# Antibody variants against a Bacillaceae FeS cluster biogenesis domain-containing protein

Target sequence: MVFEISQSAANFYKNEFDLQNNEAIRLFVRGAEGFFLGVEKGELEQEAHIFEMNGVKFFINENDLWHFEGKKLDFCSKSEAMILS

Starting Fv, with heavy (HC) and light (LC) chains each numbered sequentially: VH: QVQLVQSGAEVKKPGSSVKVSCKASGGSFIITAISWVRQAPGQGLEYLGWIDPLMETEKYNEKFKGRVTITADKSTSTAYMELSSLRSEDTAVYYCARGPEGHSFLNGLEYWGQGTMVTVSS VL: DVVMTQSPLSLPVTLGQPASISCRSSQSLLDKDGDYLLYWFQQRPGQSPRRLIYKASNRSSGVPDRFSGSGSGTDFTLKISRVEAEDVGVYYCMQGLYFPPTFGQGTKLEIK

The two are predicted to dock like this:
């Protein structure tokens, strides 16, 4: 699995979510058309794929991996936009 | 706590455009998607499209292709829906709506604006 | 688009009696996570829609427990165990699995 989360993306979500010690950020595919980045606060599952940046844990469940393979999640502070590419 | 307040009623002539605003408060605007739904008088609900302000992406119901534009202003926590080339059948109440925080349509449309009546008459 | 069909379209009910509204979709609403992306809304006269039920069976916050949702696949039901005067309005189902989300025609509930 090749997937990257930039420091700026991690810092953005760290500031937006008030995470507890056991909480992480789930990245997922929204809807049947599969083109929406889903983001929500959640607790880590044993079988999730975990990515950590700047002390922020992100996880992707197995049935969502296909959407993120070979991509990078990055936040552009100038435009205030999150980019998954 | 989440509140969506829409702009006031409008009366428009056929062929013109209307732009309805939806100001969000109570919660994070930037990490939510805003949907637009309309309801013609005495009719059911019809989905127009949505915008994701953080991803700067939008998607439109193909039925309205080329006529609807949805935008957002992150600095004012306000979404906009513009409908062009208005026809009499576009007379409806237009609603903005969103789910809970996070980019999740999975929980449906939890919060709704008060609606904006748009009347198109010749 | 996924077609959502409600029945009945008009539902007169005696106060205190149960009510049941059916919603059928033209395609299965089961998502990749095992949830049915089917939602119920109530629209009281002159008001905006209010979400009652999400993911087929979960009550929204502040919705009385006399409201319940059930179903799977393509067939879903909203039940009101004991109808009260405040329940008057139009009820819509909506699917959220396929874009665009689509609504049923609505069921007008009224007290007879």
């Amino acid at each position: 699995m090749v997937f990257e989360i930039s420091q700026s993306a991690a810092n953005f979500y760290k500031n937006e979510f008030d995470l507890q010690n056991n909480e992480a950020i789930r990245l997922f595919v929204r809807g049947a058309e599969g083109f929406f980045l889903g983001v929500e606060k959640g607790e880590l599952e044993q079988e999730a794929h975990i990515f950590e940046m700047n002390g922020v844990k992100f996880f992707i469940n197995e049935n969502d991996l296909w959407h993120f393979e070979g991509k990078k999640l990055d936040f552009c502070s100038k435009s205030e936009a999150m980019i998954l590419s | 706590q989440v509140q969506l307040v829409q702009s006031g009623a409008e009366v428009k002539k056929p062929g013109s455009s209307v732009k309805v605003s939806c100001k969000a408060s109570g919660g994070s605007f930037i990490i939510t998607a805003i949907s637009w739904v309309r309801q013609a008088p005495g009719q059911g609900l019809e989905y127009l499209g949505w915008i994701d302000p953080l991803m700067e992406t939008e998607k439109y119901n193909e039925k309205f292709k080329g006529r609807v534009t949805i935008t957002a202003d992150k600095s004012t926590s306000t979404a906009y829906m513009e409908l062009s080339s208005l026809r009499s059948e576009d007379t409806a109440v237009y609603y903005c709506a969103r789910g809970p925080e996070g980019h999740s349509f999975l929980n449906g449309l939890e919060y709704w604006g008060q609606g904006t009546m748009v009347t198109v008459s010749s | 688009d996924v077609v959502m069909t409600q029945s009945p379209l008009s539902l007169p009910v005696t106060l205190g009696q149960p009510a049941s509204i059916s919603c059928r979709s033209s395609q299965s609403l089961l998502d990749k996570d095992g949830d049915y992306l089917l939602y119920w809304f109530q629209q009281r006269p002159g008001q905006s829609p209010r979400r009652l039920i999400y993911k087929a069976s979960n009550r929204s916050s502040g919705v009385p427990d006399r409201f319940s949702g059930s179903g799977s696949g393509t067939d879903f039901t909203l039940k009101i165990s004991r109808v009260e005067a405040e329940d008057v309005g139009v009820y819509y189902c909506m699917q959220g699995l396929y874009f665009p989300p689509t609504f049923g025609q609505g069921t007008k509930l009224e007290i007879k």

All structures and binding outcomes were predicted by a model, not measured.

## The heavy-chain loops and light-chain contacts

Variant 1 combined HC Thr32Tyr in CDR-H1 with HC His103Ser in CDR-H3. The threonine had no persistent contact, whereas the histidine lay against target Val39 and shared a backbone hydrogen bond with it. The variant ranked higher than the start and became the running best. The tyrosine also lacked a persistent contact and the serine only grazed Val39, so the contacts did not explain the gain.

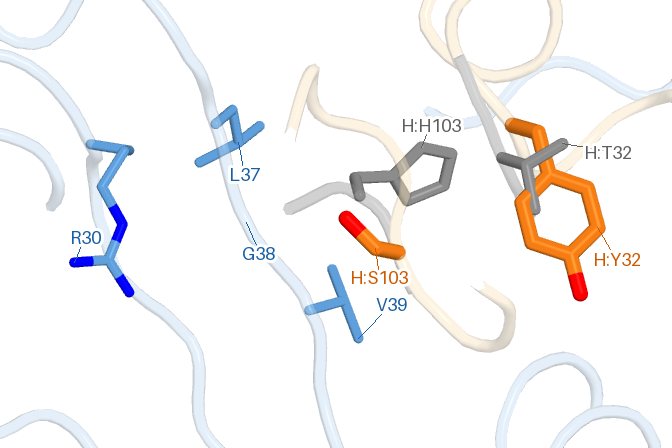
HC His103Ser and Thr32Tyr (old side chains gray, new orange) with target Arg30, Leu37, Gly38 and Val39 (blue). Throughout, dashed lines are the polar contacts of just the one model drawn; only those that persist from model to model count as bonds in the text.

Variant 2 carried HC Ile30Leu, at a CDR-H1 position resting on target Phe12 and Glu80. It was predicted to be beneficial and was retained. Leucine kept both partners, suggesting that branching farther from the backbone gave a better fit to the same surface.

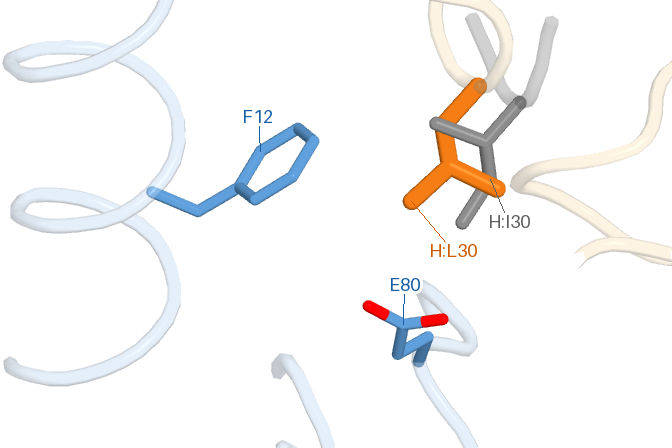
HC Ile30Leu with target Phe12 and Glu80.

In variant 3, LC Tyr98Val replaced a CDR-L3 ring that lay against target Ala32. The substitution was predicted to be neutral and was not kept. Valine only brushed target Glu33, while HC Ile31 gained packing with target Phe17, possibly offsetting the lost contact.

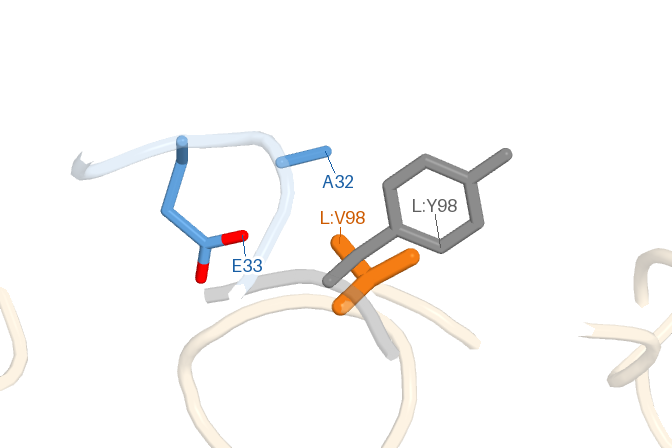
LC Tyr98Val with target Ala32 and Glu33.

Variant 4 comprised HC Glu101Pro, HC Phe105Tyr and LC Lys32Ser. In CDR-H3, the glutamate had grazed target Phe17 and Lys41, and the phenylalanine had packed against target Phe36. The CDR-L1 lysine had formed a salt bridge with target Asp64 and hydrogen bonds with Val29 and Asn63, near the like-charged Arg26. The variant ranked level with the running best, which stayed in place. Proline made no lasting contact, tyrosine skimmed target Arg30 and Phe35, and serine kept only the Asn63 bond. Relief of charge repulsion may have balanced the losses.

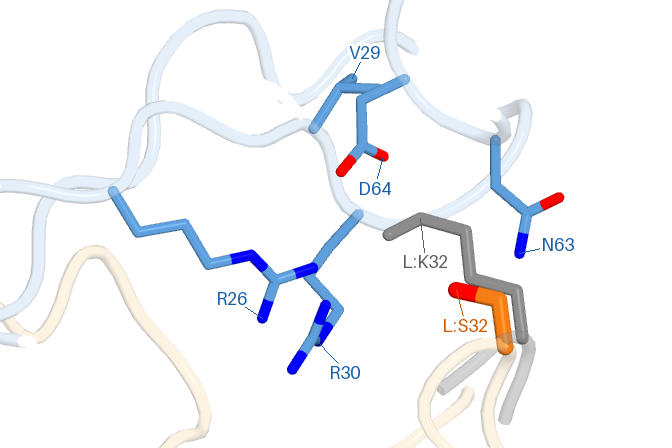
LC Lys32Ser with target Arg26, Val29, Arg30, Asn63 and Asp64.

Variant 5 joined HC Ser104Asn to LC Phe99Glu and LC Pro101Tyr. The serine had rested on target Phe28 and Arg30, and neither CDR-L3 residue had a stable contact. Superior by the score, this variant became the running best. HC Asn104 packed against target Arg30, Gly38 and Val39 and hydrogen-bonded to Arg30 and the backbone of Leu37 and Val39. LC Glu99 brushed target Glu33, and LC Tyr101 remained unengaged. Elsewhere, HC Ile31 gained target Phe17 and HC Phe105 lost target Phe36. An amide suits exposed strand backbone, but this comparison could not apportion credit among the substitutions.

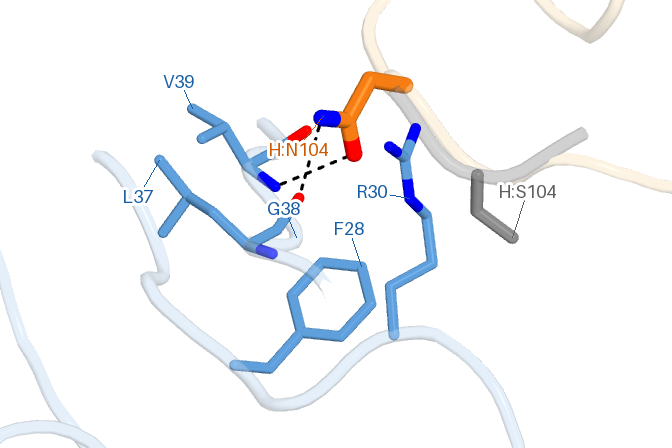
HC Ser104Asn with target Phe28, Arg30, Leu37, Gly38 and Val39, the old binder overlaid on the new pose.

## CDR-H2 and CDR-H3

Variant 6 paired HC Leu54Phe with HC Phe105Ile. The CDR-H2 leucine had nestled among target Phe12, Tyr13, Phe75, Ala81 and Met82, with a backbone hydrogen bond to Met82; HC Phe105 had grazed target Phe28 and Arg30. The pair ranked lower and was discarded. HC Phe54 kept all but the Ala81 contact, and HC Ile105 packed against target Phe28. The larger ring may have fitted the hydrophobic patch less well, although its effect was not isolated.

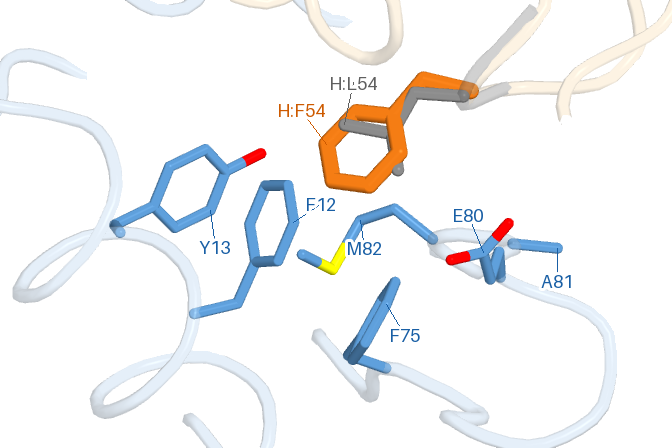
HC Leu54Phe with target Phe12, Tyr13, Phe75, Glu80, Ala81 and Met82.

HC Thr57Ile, in variant 7, altered a CDR-H2 residue in marginal contact with target Phe36. The ranking was essentially unchanged, and the running best stood. Isoleucine packed more fully against the ring, but extra hydrophobic contact there apparently added little.

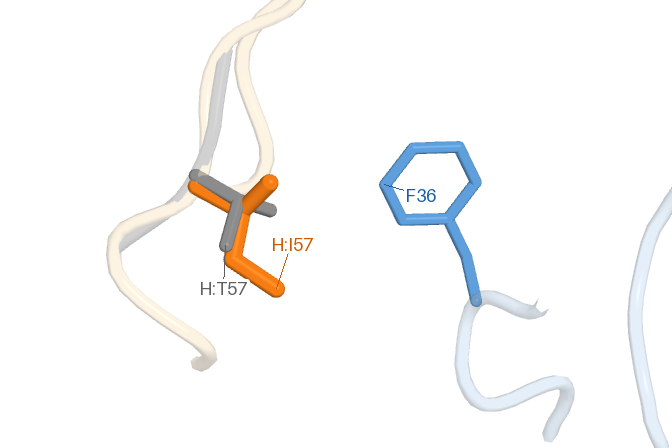
HC Thr57Ile with target Phe36.

Variant 8 contained HC Asp52Asn and HC Ser103Trp. The aspartate had formed a salt bridge with target Arg30, and the serine had touched and hydrogen-bonded to target Glu40. The combination was predicted to be deleterious and was dropped. Asparagine held no contact, and tryptophan only skimmed target Phe28, Gly38, Val39 and Glu40. Losing either polar interaction could have outweighed the new packing between LC Glu99 and target Phe36.

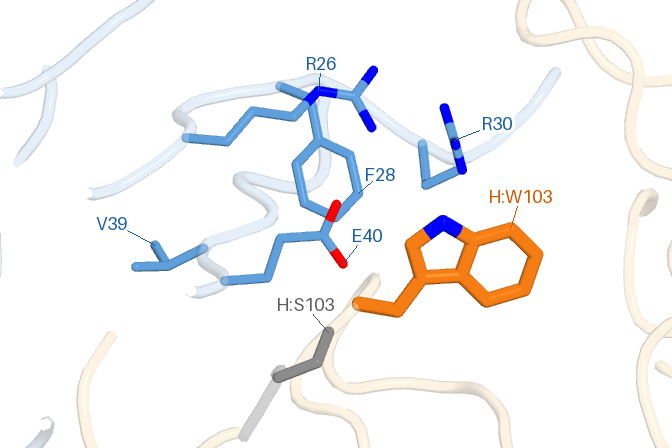
HC Ser103Trp with target Arg26, Phe28, Arg30, Val39 and Glu40, the old binder overlaid on the new pose.

Variant 9 introduced HC Leu106Asp where leucine had leaned on target Arg30. It was equivalent by the score and was not adopted. Despite its complementary charge, aspartate formed no lasting contact, which suggested that the leucine packing was dispensable.

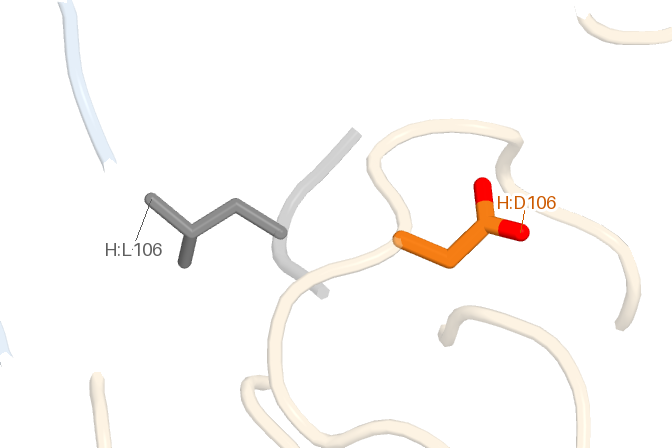
HC Leu106Asp, the old binder overlaid on the new pose, with no target residue near enough to draw.

Variant 10 was the reversion HC Asn104Ser, at the residue engaging target Arg30 and Leu37 through Val39. It was predicted to be neutral, and the running best kept asparagine. Serine merely grazed target Phe28 and Arg30. The asparagine's hydrogen bonds thus appeared to add little net benefit, perhaps because they replaced bonds to water, and the gain in variant 5 may have involved the LC substitutions.

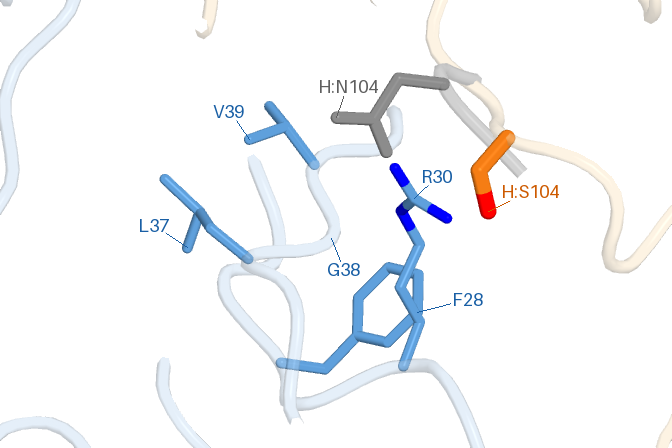
HC Asn104Ser with target Phe28, Arg30, Leu37, Gly38 and Val39.

Variant 11 combined HC Leu54Arg, HC Asn104His and LC Tyr98Thr. The original residues had contacted, respectively, the target's hydrophobic patch around Phe12 and Met82, its strands at Arg30 and Val39, and its Ala32. This variant ranked far lower and was rejected. Arginine kept the Met82 contacts and hydrogen-bonded to target Tyr13, but lost packing with the aromatic rings and Ala81. Histidine retained only Val39 packing, and threonine disengaged. HC Leu30 also lost target Glu80, and LC Lys32 lost target Val29. Placing a charge in the hydrophobic patch was a plausible cause, though the other substitutions may have contributed.

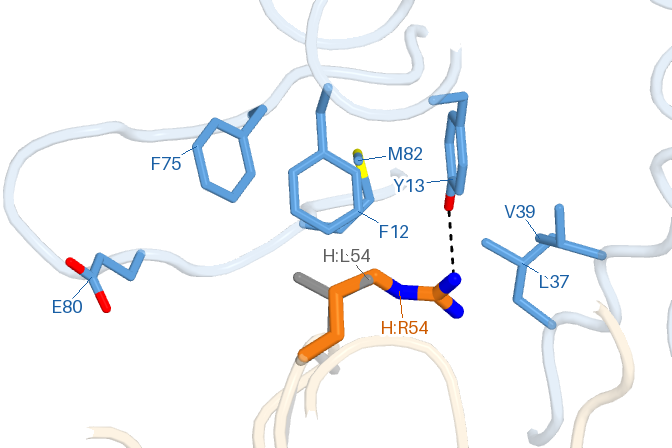
HC Leu54Arg with target Phe12, Tyr13, Leu37, Val39, Phe75, Glu80 and Met82.

## The target strands and CDR-L3

In variant 12, HC Thr57Val accompanied HC Asn104Ser. The threonine had brushed target Phe36, and the asparagine had bonded to target Arg30, Leu37 and Val39. The variant ranked alongside the running best without replacing it. Valine packed against Phe36, and this time serine kept hydrogen bonds to Arg30 and Val39. Both positions again seemed tolerant of modest changes.

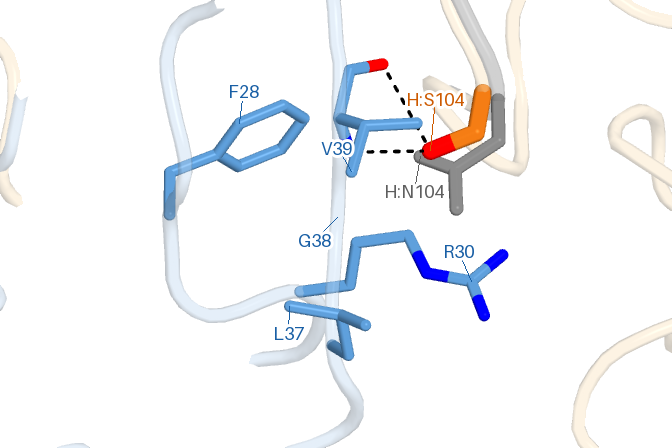
HC Asn104Ser with target Phe28, Arg30, Leu37, Gly38 and Val39.

Variant 13 made the substitutions HC Asp52Thr and HC Gly102Ala. The aspartate had paired with target Arg30, and the glycine had shared a backbone hydrogen bond with target Lys41. The result was inferior by the score and was set aside. Threonine had no stable contact, and alanine only grazed target Phe17 and Val39. The missing salt bridge, a loop conformation less accessible without glycine, or both could have been responsible.

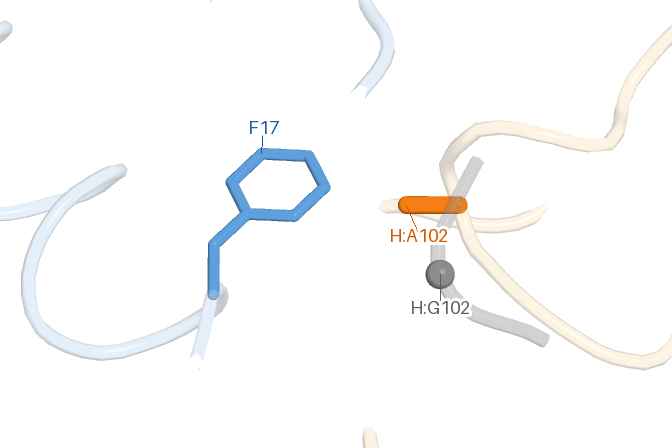
HC Gly102Ala with target Phe17, the old binder overlaid on the new pose.

Variant 14 comprised HC Asn104Tyr and LC Lys32Tyr. The asparagine had hydrogen-bonded to the target strands; the lysine had touched target Val29 and paired with Asp64, close to Arg26. Predicted to be deleterious, the pair was not carried forward. HC Tyr104 lay against target Arg30 and Gly38 without hydrogen bonds, and LC Tyr32 only brushed Val29 and Asp64. Because variants with serine at either position had been neutral, bulk seemed a likelier cause than lost polar contacts alone.

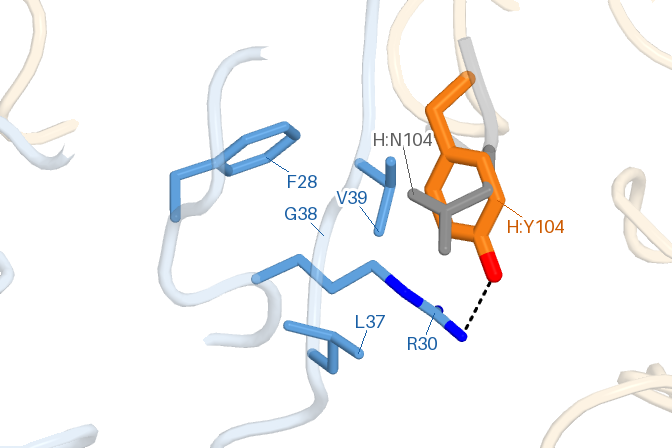
HC Asn104Tyr with target Phe28, Arg30, Leu37, Gly38 and Val39.

Variant 15 coupled HC Asp52Tyr with HC Asn104Leu, replacing the salt-bridge partner of target Arg30 and the amide bonded to target Leu37 and Val39. It ranked lower, leaving the running best unchanged. Tyrosine packed against target Phe36 and leucine against Gly38, while LC Lys32 lost its proximity to target Arg26 and Val29. Hydrophobic contact apparently compensated poorly for the polar interactions here.

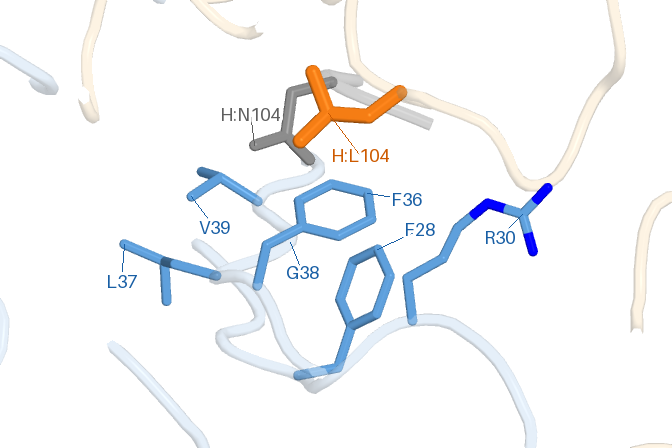
HC Asn104Leu with target Phe28, Arg30, Phe36, Leu37, Gly38 and Val39.

Variant 16 carried LC Gly96Asn, at a CDR-L3 position without persistent target contact. It was predicted to be neutral and was not retained. Asparagine likewise found no partner, probably accounting for the lack of effect.

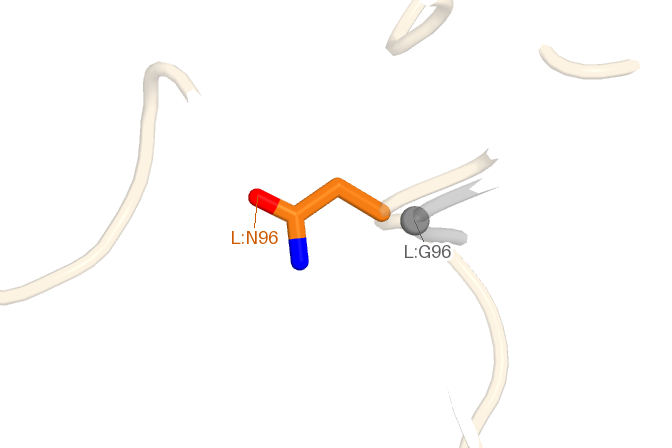
LC Gly96Asn, with no target residue near enough to draw.

## The complete interface

The best design overall was variant 5, which ranked far higher than the start and had a confidently predicted interface. It carried HC Ile30Leu, Thr32Tyr, His103Ser and Ser104Asn, together with LC Phe99Glu and Pro101Tyr.

Final Fv: VH: QVQLVQSGAEVKKPGSSVKVSCKASGGSFLIYAISWVRQAPGQGLEYLGWIDPLMETEKYNEKFKGRVTITADKSTSTAYMELSSLRSEDTAVYYCARGPEGSNFLNGLEYWGQGTMVTVSS VL: DVVMTQSPLSLPVTLGQPASISCRSSQSLLDKDGDYLLYWFQQRPGQSPRRLIYKASNRSSGVPDRFSGSGSGTDFTLKISRVEAEDVGVYYCMQGLYEPYTFGQGTKLEIK

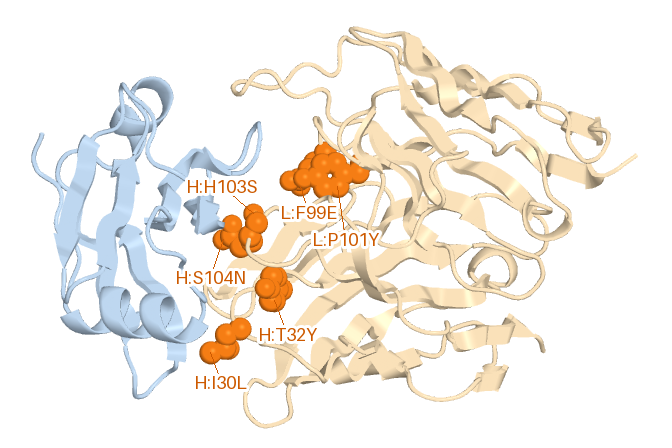
The final complex, with the target pale blue, the binder pale orange and side chains differing from the start as orange spheres.

The predictions favored aliphatic side chains on the target's hydrophobic patch: leucine over isoleucine at HC 30, against target Phe12, and leucine at HC 54, among target Phe12, Tyr13, Phe75, Ala81 and Met82. HC Ile31, Trp50 and Met55 supplied further packing, and HC Ser28, HC Lys74 and LC Asp33 made polar contacts, but none of these was varied.

Along the target strands, the predictions favored compact residues: aspartate at HC 52 opposite target Arg30, glycine at HC 102 beside Lys41, serine at HC 103 beside Glu40, and asparagine or serine at HC 104. The single substitutions at HC 57, HC 106, LC 96 and LC 98 made little difference.

The features to avoid were a charged or aromatic residue at HC 54, loss of the acid at HC 52, and added bulk at HC 102 to 104 or LC 32. Each appeared only alongside other substitutions, so its individual cost to predicted binding remained an inference.